# Fitting a nanobody to a bacterial methyltransferase

Our starting design was a 125-residue nanobody that had no clearly defined seat on its target, the protein-L-isoD(D-D) O-methyltransferase from Bacillaceae. Every structure and binding effect here came from computation, and none from measurement.

The target sequence: MSFLDCSLGLGSDSIVASFIVGESGSVTGIEARPELAYLVKTGLKEWDSGIEAINKAMDKIEVLQGYSLEFLEAKEDNSVDCVYFDPMFDESILESDGIRGLTHFAVYDGLSQELIEHAYRVARKRVVLKDHFRSSRFDDFGFEVYRRKTAKFHFGVIEKE

The starting nanobody: QVQLQESGGGTVQPGGSLKLSCSAAPEIISRTFVMGWFRQAPGQEREFVAGIAWFSGKTYYADSVKGRFTISRDNAMNAVYLQMNSVKAEDTAVYYCAAGRFFSQPGDTEKVNYWGQGTQVTVSS

Co-folded model of the target and the binder:
């Protein structure tokens, strides 16, 4: 299974994905900021978590520096099993709606209909969105949401048959 | 009120050409991944004809119209067009403009969020 994380950030979601897909799977993460991409790439290769399975999962992740839309536009149809988005890069999700609005601008300007259309084109199986439980993006872009008790985040999916 | 408006239907001779147009209200475009056409002949189910992805411009066609029909778009005018060439008697139907999720094949009517009122195309000698 191939997994494309279009919002690599600090890499935590990609590490979980890499662990789940196992040795035969692949994970690629895209990060636009050159300094962050370098630090995360180096950290994934050199960091010792103390757990060998996690170290192997981190080592397997490929990091690409650049903008997700440009990479997706260049990719062929049905070339990646899962395309993943987490538009919230700010660790301060406990902040007011104003902070969510600022984070939304930084991320939502990057999460557009055009981006989702290309993600759907590139995906073989599905496009996945992790977002705040109150986010309108699930409905706006047609994601089917898997709701859980009182989780602060939900996952939405666009399945490709 | 009217969210999708079709025009261009009419009568055409076998082997002739006809161009259908559909314009969308801006609200429709902001929630639309694919626009296109379905058609329905009397006593038949509504079937997919052609679709175009709004941003990439990728086109999808039913097998029965490939090579004869061409779908295109004008993003500035919020419009899509269906150029029907080499028409056959079997192309006689009401043609419905459609906008919605990712529809690209027969059976995708449930992926359509907005339908036009339909325009009649009649192929007759």
């Amino acid at each position: 299974m191939s997994f494309l994380d279009c919002s690599l950030g600090l890499g935590s979601d990609s590490i979980v994905a890499s662990f789940i897909v196992g040795e035969s799977g692949s994970v690629t993460g895209i990060e636009a900021r050159p300094e962050l991409a370098y630090l995360v790439k180096t950290g994934l290769k050199e960091w010792d978590s103390g757990i060998e399975a996690i170290n192997k999962a981190m080592d397997k992740i490929e990091v690409l520096q650049g903008y997700s839309l440009e990479f997706l536009e260049a990719k062929e149809d049905n070339s990646v099993d899962c395309v993943y988005f987490d538009p919230m890069f700010d660790e301060s999700i406990l902040e007011s709606d104003g902070i969510r609005g600022l984070t939304h601008f930084a991320v939502y300007d990057g999460l557009s209909q055009e981006l989702i259309e290309h993600a759907y084109r590139v995906a073989r199986k599905r496009v996945v969105l992790k977002d705040h439980f109150r986010s309108s993006r699930f409905d706006d872009f047609g994601f089917e949401v898997y709701r859980r008790k009182t989780a602060k985040f939900h996952f939405g999916v666009i399945e490709k048959e | 009120q009217v969210q999708l408006q079709e025009s261009g239907g009419g009568t055409v001779q076998p082997g002739g050409s006809l161009k259908l147009s559909c314009s969308a209200a801006p609200e429709i475009i902001s929630r639309t991944f694919v626009m296109g056409w379905f058609r329905q002949a009397p006593g038949q189910e509504r079937e997919f004809v052609a679709g175009i992805a709004w941003f990439s411009g990728k086109t999808y066609y039913a097998d029965s119209v490939k090579g004869r029909f061409t779908i295109s778009r004008d993003n500035a005018m919020n419009a899509v067009y269906l150029q029907m060439n080499s028409v056959k008697a079997e192309d006689t139907a009401v043609y419905y403009c459609a906008a919605g999720r990712f529809f690209s094949q027969p059976g995708d009517t449930e992926k359509v969020n907005y339908w036009g009122q339909g325009t009649q195309v009649t192929v007759s000698s």

Residues are numbered sequentially along each chain, without an antibody numbering scheme. Each variant was built on, and compared with, the best design so far, which I'll call the reference. All substitutions were in the nanobody.

## W54N and S56T

The W54N and S56T variant was predicted to be a worse binder than the reference. In CDR2, a large indole became a small amide, and a serine gained a methyl group. Neither design could be placed reliably on the target, so contacts could not explain the difference.

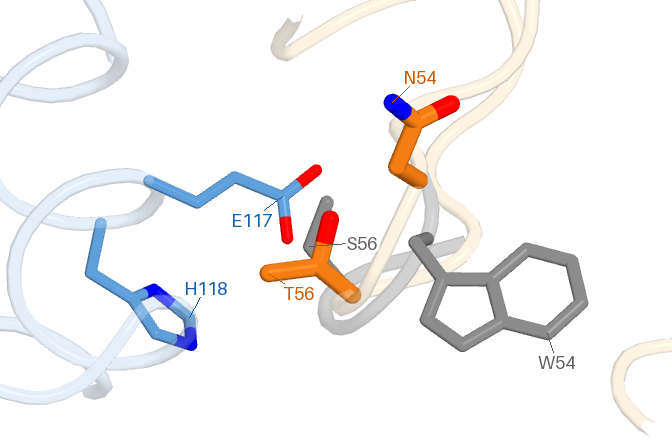
S56T and W54N near target E117 and H118, with old side chains in gray, new ones in orange and target residues in blue. Here and below, any dashes link polar atoms that lie close in one sampled model; the discussion ignores those that don't recur across predictions.

## G57D and F102Y

Think of G57D with F102Y as a predicted downgrade to binding. A flexible CDR2 glycine became an acid, and a CDR3 ring gained a hydroxyl. The nanobody's position remained uncertain, leaving no structural explanation.

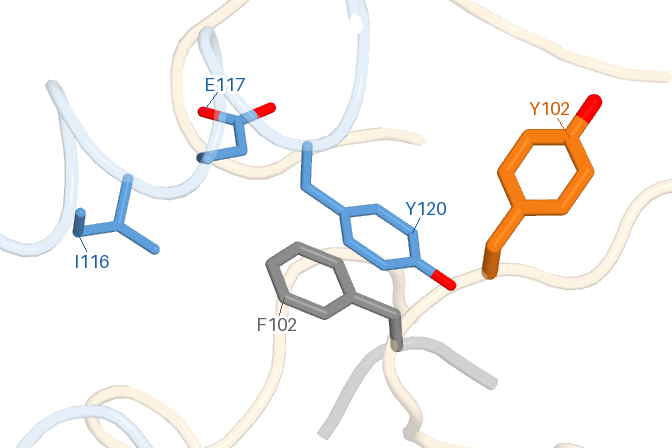
F102Y with target I116, E117 and Y120.

## F55M and F102Y

With F55M and F102Y on the binder, computed affinity decreased relative to the reference. This time the tyrosine came with a flexible thioether in place of a CDR2 ring. Both variants carrying F102Y fell behind, but neither tested it alone or gave dependable contacts.

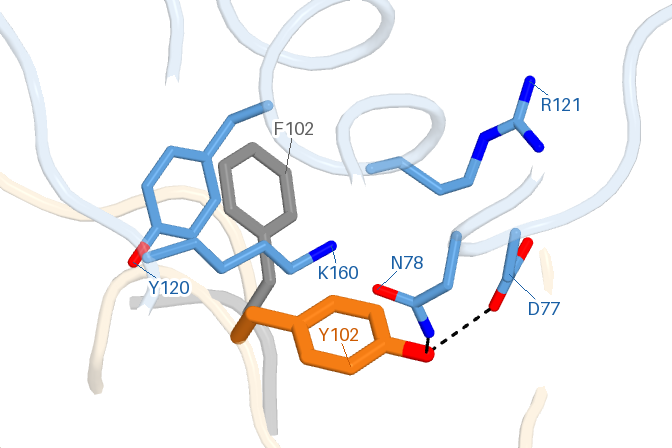
F102Y among target D77, N78, Y120, R121 and K160, with the old binder laid onto the new pose.

## S30D and W54Y

Predicted affinity for the S30D and W54Y variant went down. It added a negative charge to CDR1 and put a smaller aromatic ring in CDR2. No settled binding mode emerged to tell us why, and the starting design remained the reference.

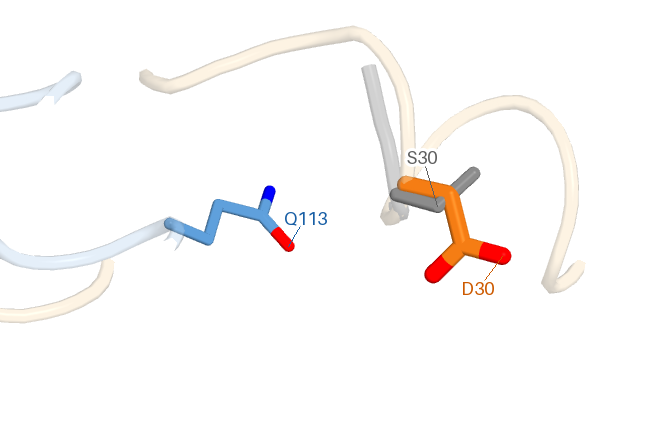
S30D near target Q113, with the old binder laid onto the new pose.

## W54N and K58L

Engineered into the reference, W54N and K58L greatly tightened modelled binding. The nanobody, previously hard to place, now sat in a defined way against a target helix. Its new L58 rested against target E117, H118 and R121, while its N54 only grazed target Q113 and E117.

Leucine can lie along the hydrocarbon stems of charged side chains, whereas lysine might have been repelled by target R121. Removing the tryptophan may also have relieved crowding. W54N had not helped when paired with S56T, which points toward the leucine, although no variant isolated it. Both substitutions were carried forward in the new reference.

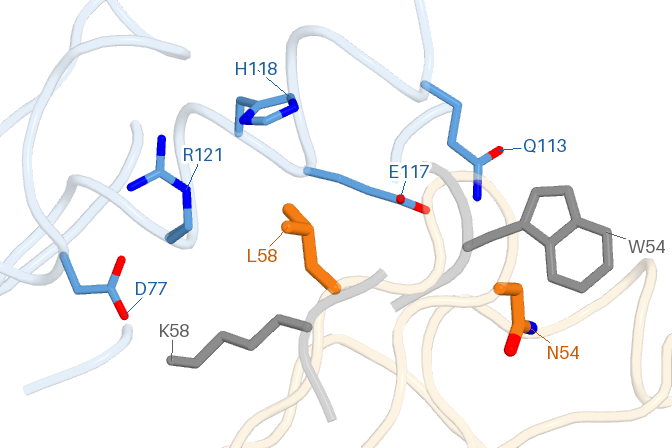
K58L and W54N with target D77, Q113, E117, H118 and R121.

## L58W and R101K

The L58W and R101K variant was expected to bind far more weakly than the reference. Binder W58 hydrogen-bonded to target D77 and leaned on Y120 and R121, but gave up the leucine's contacts with target E117 and H118. In CDR3, R101 had formed a salt bridge with target E144, whereas lysine merely brushed target G142 and E144.

So keeping the positive charge did not keep the salt bridge, perhaps because lysine lacks arginine's reach and broad guanidinium group. Either substitution could have caused the decline.

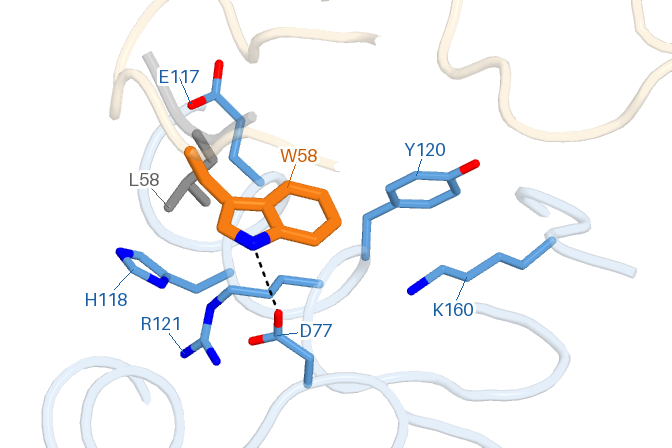
L58W with target D77, E117, H118, Y120, R121 and K160.

## F55I and D108G

The F55I and D108G variant was modelled as a much worse binder than the reference. Isoleucine kept the phenylalanine's contacts with target Q113 and E114 and its backbone hydrogen bond to E117, and even added packing against that glutamate. Glycine lost the aspartate's light touch on target Y120, and elsewhere binder Q105 came away from target K160. One possible reading is that glycine loosened CDR3, though the missing aromatic ring may also have mattered.

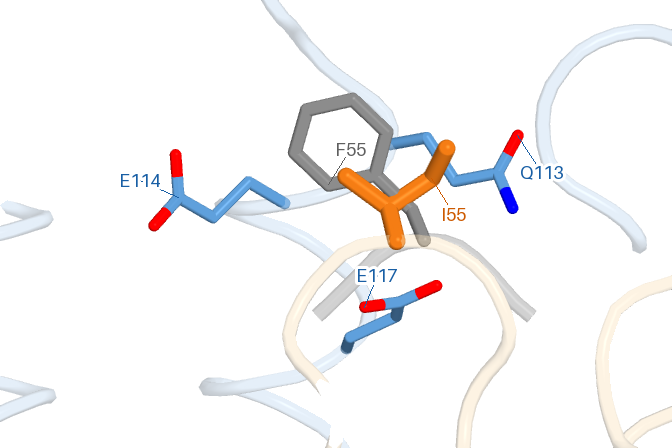
F55I beside target Q113, E114 and E117.

## F55R and F103Y

F55R with F103Y amounted to a large downgrade in predicted binding. Binder F55 had lain against target Q113 and E114, while binder F103 had only skimmed target Y120. The variant had no reliable placement. Arginine might look attractive near glutamates, but it may have been a poor replacement for a flat, nonpolar ring. The added hydroxyl in CDR3 could also have contributed.

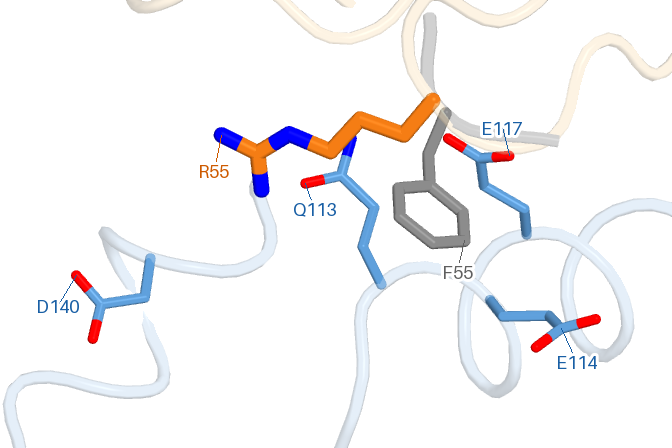
F55R near target Q113, E114, E117 and D140, with the variant laid onto the earlier design's pose.

## A53P and S104R

With A53P and S104R on the binder, computed affinity fell steeply from the reference. Binder A53 had sat against target E117. Binder S104 had nestled against target Y120, making both backbone and side-chain hydrogen bonds with it. The variant lost its defined position. Proline may have distorted CDR2, and arginine may have been too long for the serine's close fit.

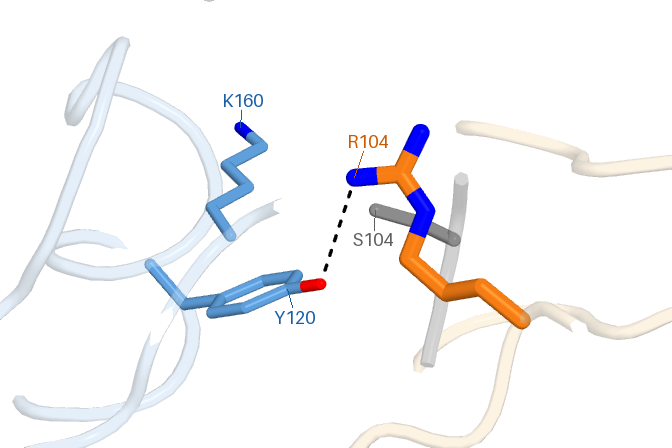
S104R with target Y120 and K160.

## L58A and S104V

Predicted affinity for the L58A and S104V variant went down sharply, and its placement became uncertain. Alanine was probably too short to span target E117, H118 and R121 as leucine had. Valine, though small, had no hydroxyl to offer target Y120. Nonpolar surface and a hydrogen-bonding group were removed together, so we cannot separate their costs.

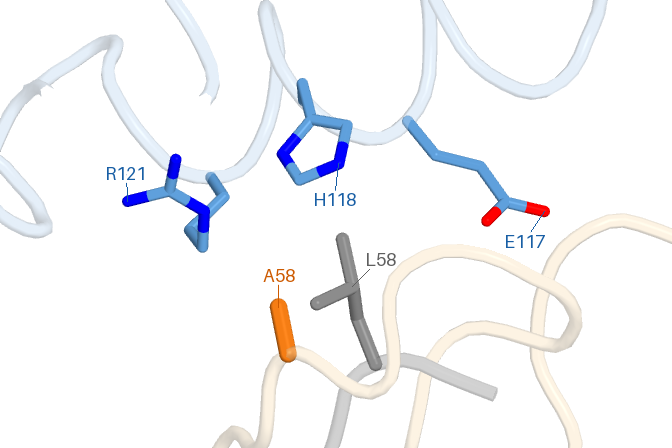
L58A with target E117, H118 and R121.

## R101H and D108M

Introduced into the reference, R101H and D108M greatly loosened modelled binding. Binder R101 had paired with target E144, and binder D108 had made glancing contact with target Y120. The variant yielded no trustworthy contacts. Histidine is shorter than arginine and mostly uncharged at neutral pH, so it plausibly could not sustain the salt bridge. The methionine's part was unclear.

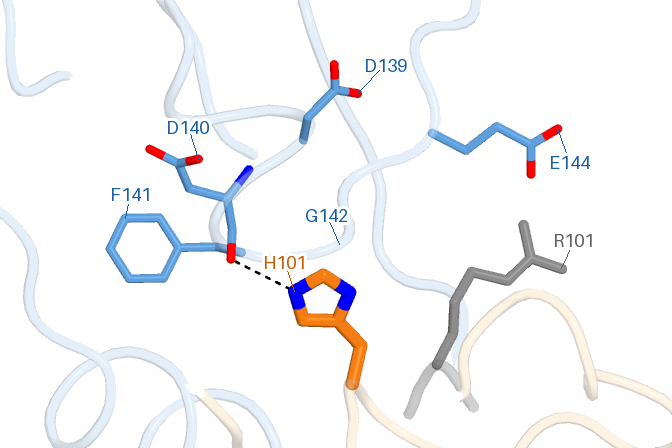
R101H with target D139, D140, F141, G142 and E144.

## R101N and F102L

The R101N and F102L variant was expected to show far weaker binding than the reference. Binder F102 had fitted against target I116, E117, Y120 and I158, a largely hydrophobic patch spanning helix and strand. Leucine would presumably cover less of it, and asparagine offered no charge to target E144. With both neighbours changed, the nanobody no longer settled clearly on the target.

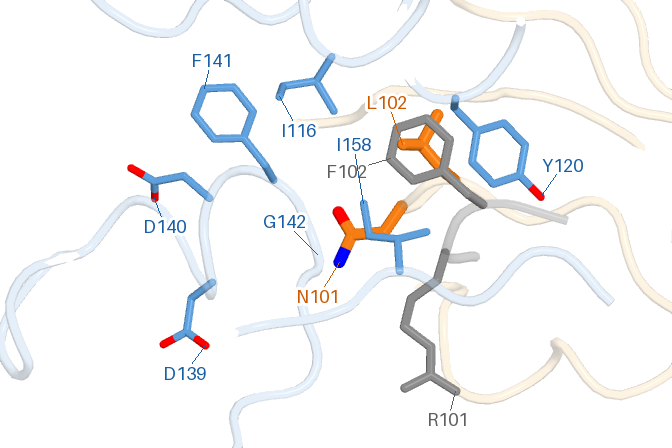
F102L and R101N with target I116, Y120, D139 through G142, and I158.

## N54Q and S56T

The N54Q and S56T variant was predicted to be a better binder than the reference. Threonine preserved the serine's packing and its backbone and side-chain hydrogen bonds with target E117, and it also reached target E114. Glutamine stayed peripheral, grazing target E117 where asparagine had grazed both Q113 and E117.

The threonine's extra methyl group is a plausible source of the gain, though the glutamine may have shared in it. Recall that S56T belonged to a losing pair in the starting design, so any benefit may depend on a loop that is already seated. This variant became the reference.

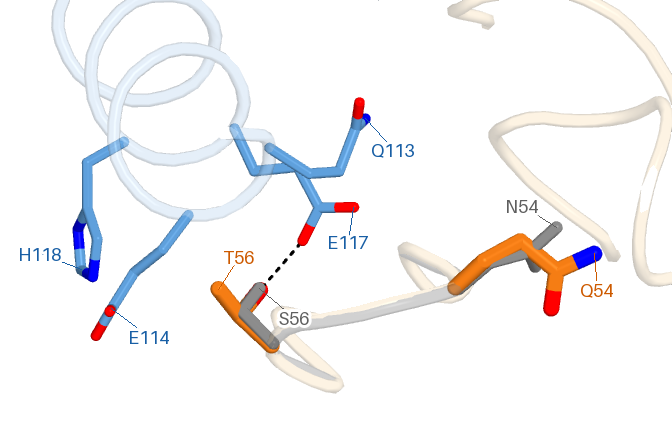
S56T and N54Q with target Q113, E114, E117 and H118.

## A53H and R101K

Think of A53H with R101K as a major downgrade to computed binding. The variant had no dependable pose. Histidine may have been too bulky where alanine had met target E117, and lysine again replaced the arginine that paired with target E144. Every replacement of binder R101 had fared badly, though always alongside another substitution.

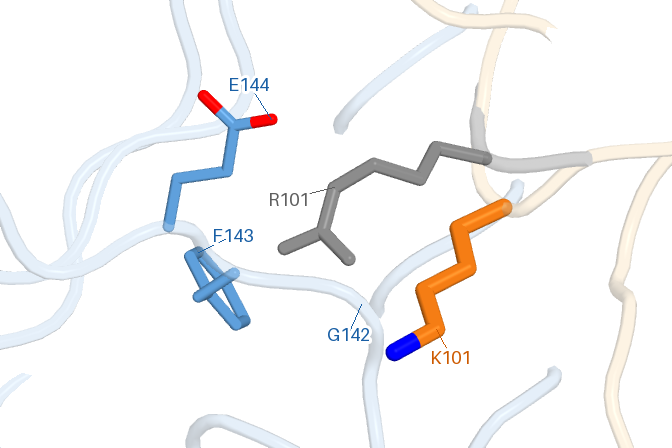
R101K near target G142, F143 and E144, with the variant laid onto the earlier design's pose.

## Q54W and T56V

With Q54W and T56V on the binder, predicted affinity dropped far below the reference, and the binding mode became unclear. Valine has nearly the shape of threonine but lacks the hydroxyl for a side-chain hydrogen bond to target E117. Tryptophan restored the starting bulk where glutamine had made only faint contact. Either could have unseated CDR2, even with L58 present.

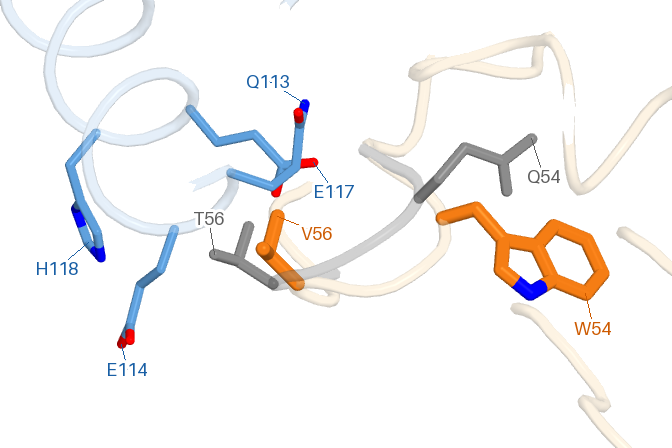
T56V and Q54W near target Q113, E114, E117 and H118, with the variant laid onto the earlier design's pose.

## F33Y and D108S

Predicted affinity for the F33Y and D108S variant went down by a wide margin. In CDR1, F33 had pressed against target Q113, D140, F141 and G142, while binder D108 had lightly touched target Y120 and K160. The variant could not be positioned with confidence. There may have been no room for the tyrosine's hydroxyl, or the aspartate may have supported CDR3 in a way its sparse target contacts did not reveal.

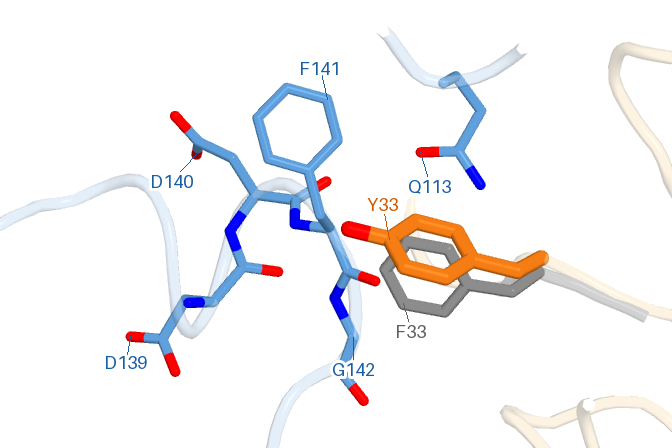
F33Y near target Q113 and D139 through G142, with the variant laid onto the earlier design's pose.

## A53V and Y60P

Built into the reference, A53V and Y60P severely weakened modelled binding. Binder A53 had contacted target E117, and binder Y60 had rested on target Y120. The variant found no clear seat. Branched valine may have crowded the helix, while proline removed an aromatic ring and may have bent the CDR2 backbone. The reference stayed as it was.

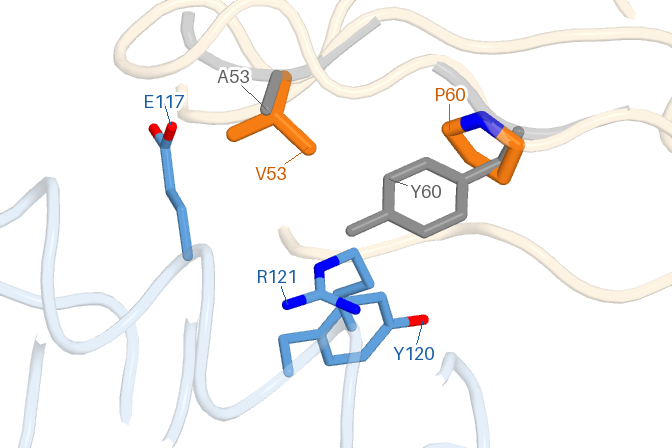
Y60P and A53V near target E117, Y120 and R121, with the variant laid onto the earlier design's pose.

## W54Q, S56T and K58L together

The best design overall was the N54Q and S56T variant, which differed from the start by W54Q, S56T and K58L, all in CDR2. It was predicted to bind far better than the start, with a confidently modelled interface.

Its sequence: QVQLQESGGGTVQPGGSLKLSCSAAPEIISRTFVMGWFRQAPGQEREFVAGIAQFTGLTYYADSVKGRFTISRDNAMNAVYLQMNSVKAEDTAVYYCAAGRFFSQPGDTEKVNYWGQGTQVTVSS

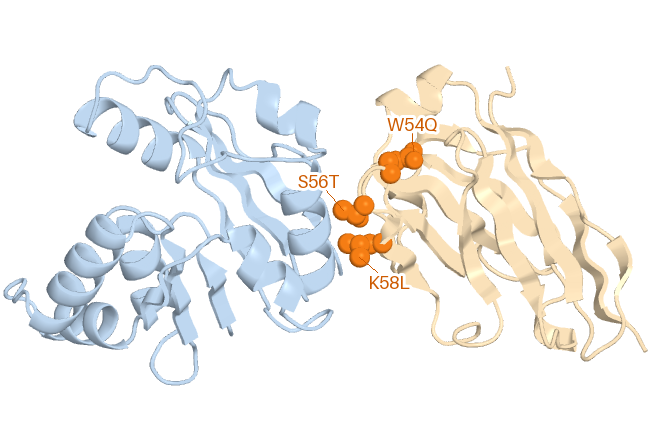
The whole final complex, with the target in pale blue, the binder in pale orange and the side chains that differ from the start as orange spheres.

So what does this target want from a binder? Along the target helix from Q113 to R121, the predictions favored a CDR2 fitted closely around E117. That meant a small A53, an aromatic F55, a hydroxyl-bearing T56 and a medium-sized, nonpolar L58, with a modest amide side chain at the peripheral position 54.

Beyond that, they favored binder F102 on the hydrophobic patch formed by target I116, Y120 and I158, with the binder's aromatic Y60 and small, hydrogen-bonding S104 also meeting target Y120. Binder F33 covered the target's D140 to G142 stretch, and binder R101 supplied the salt bridge to target E144. Binder Q105 lay against target K160, and binder K111 hydrogen-bonded to the backbone of target E159, though neither was varied.

On the binder, the predictions argued against enlarging A53 or S104, placing tryptophan at 54 or 58, shrinking L58, removing the hydroxyl at 56, altering the contacting aromatic rings, putting proline in CDR2, and replacing R101 or even the lightly contacting D108. Because substitutions came in pairs, each of those warnings is an inference. Overall, the predictions favored close packing and a few well-placed polar groups, even on a surface this rich in charge.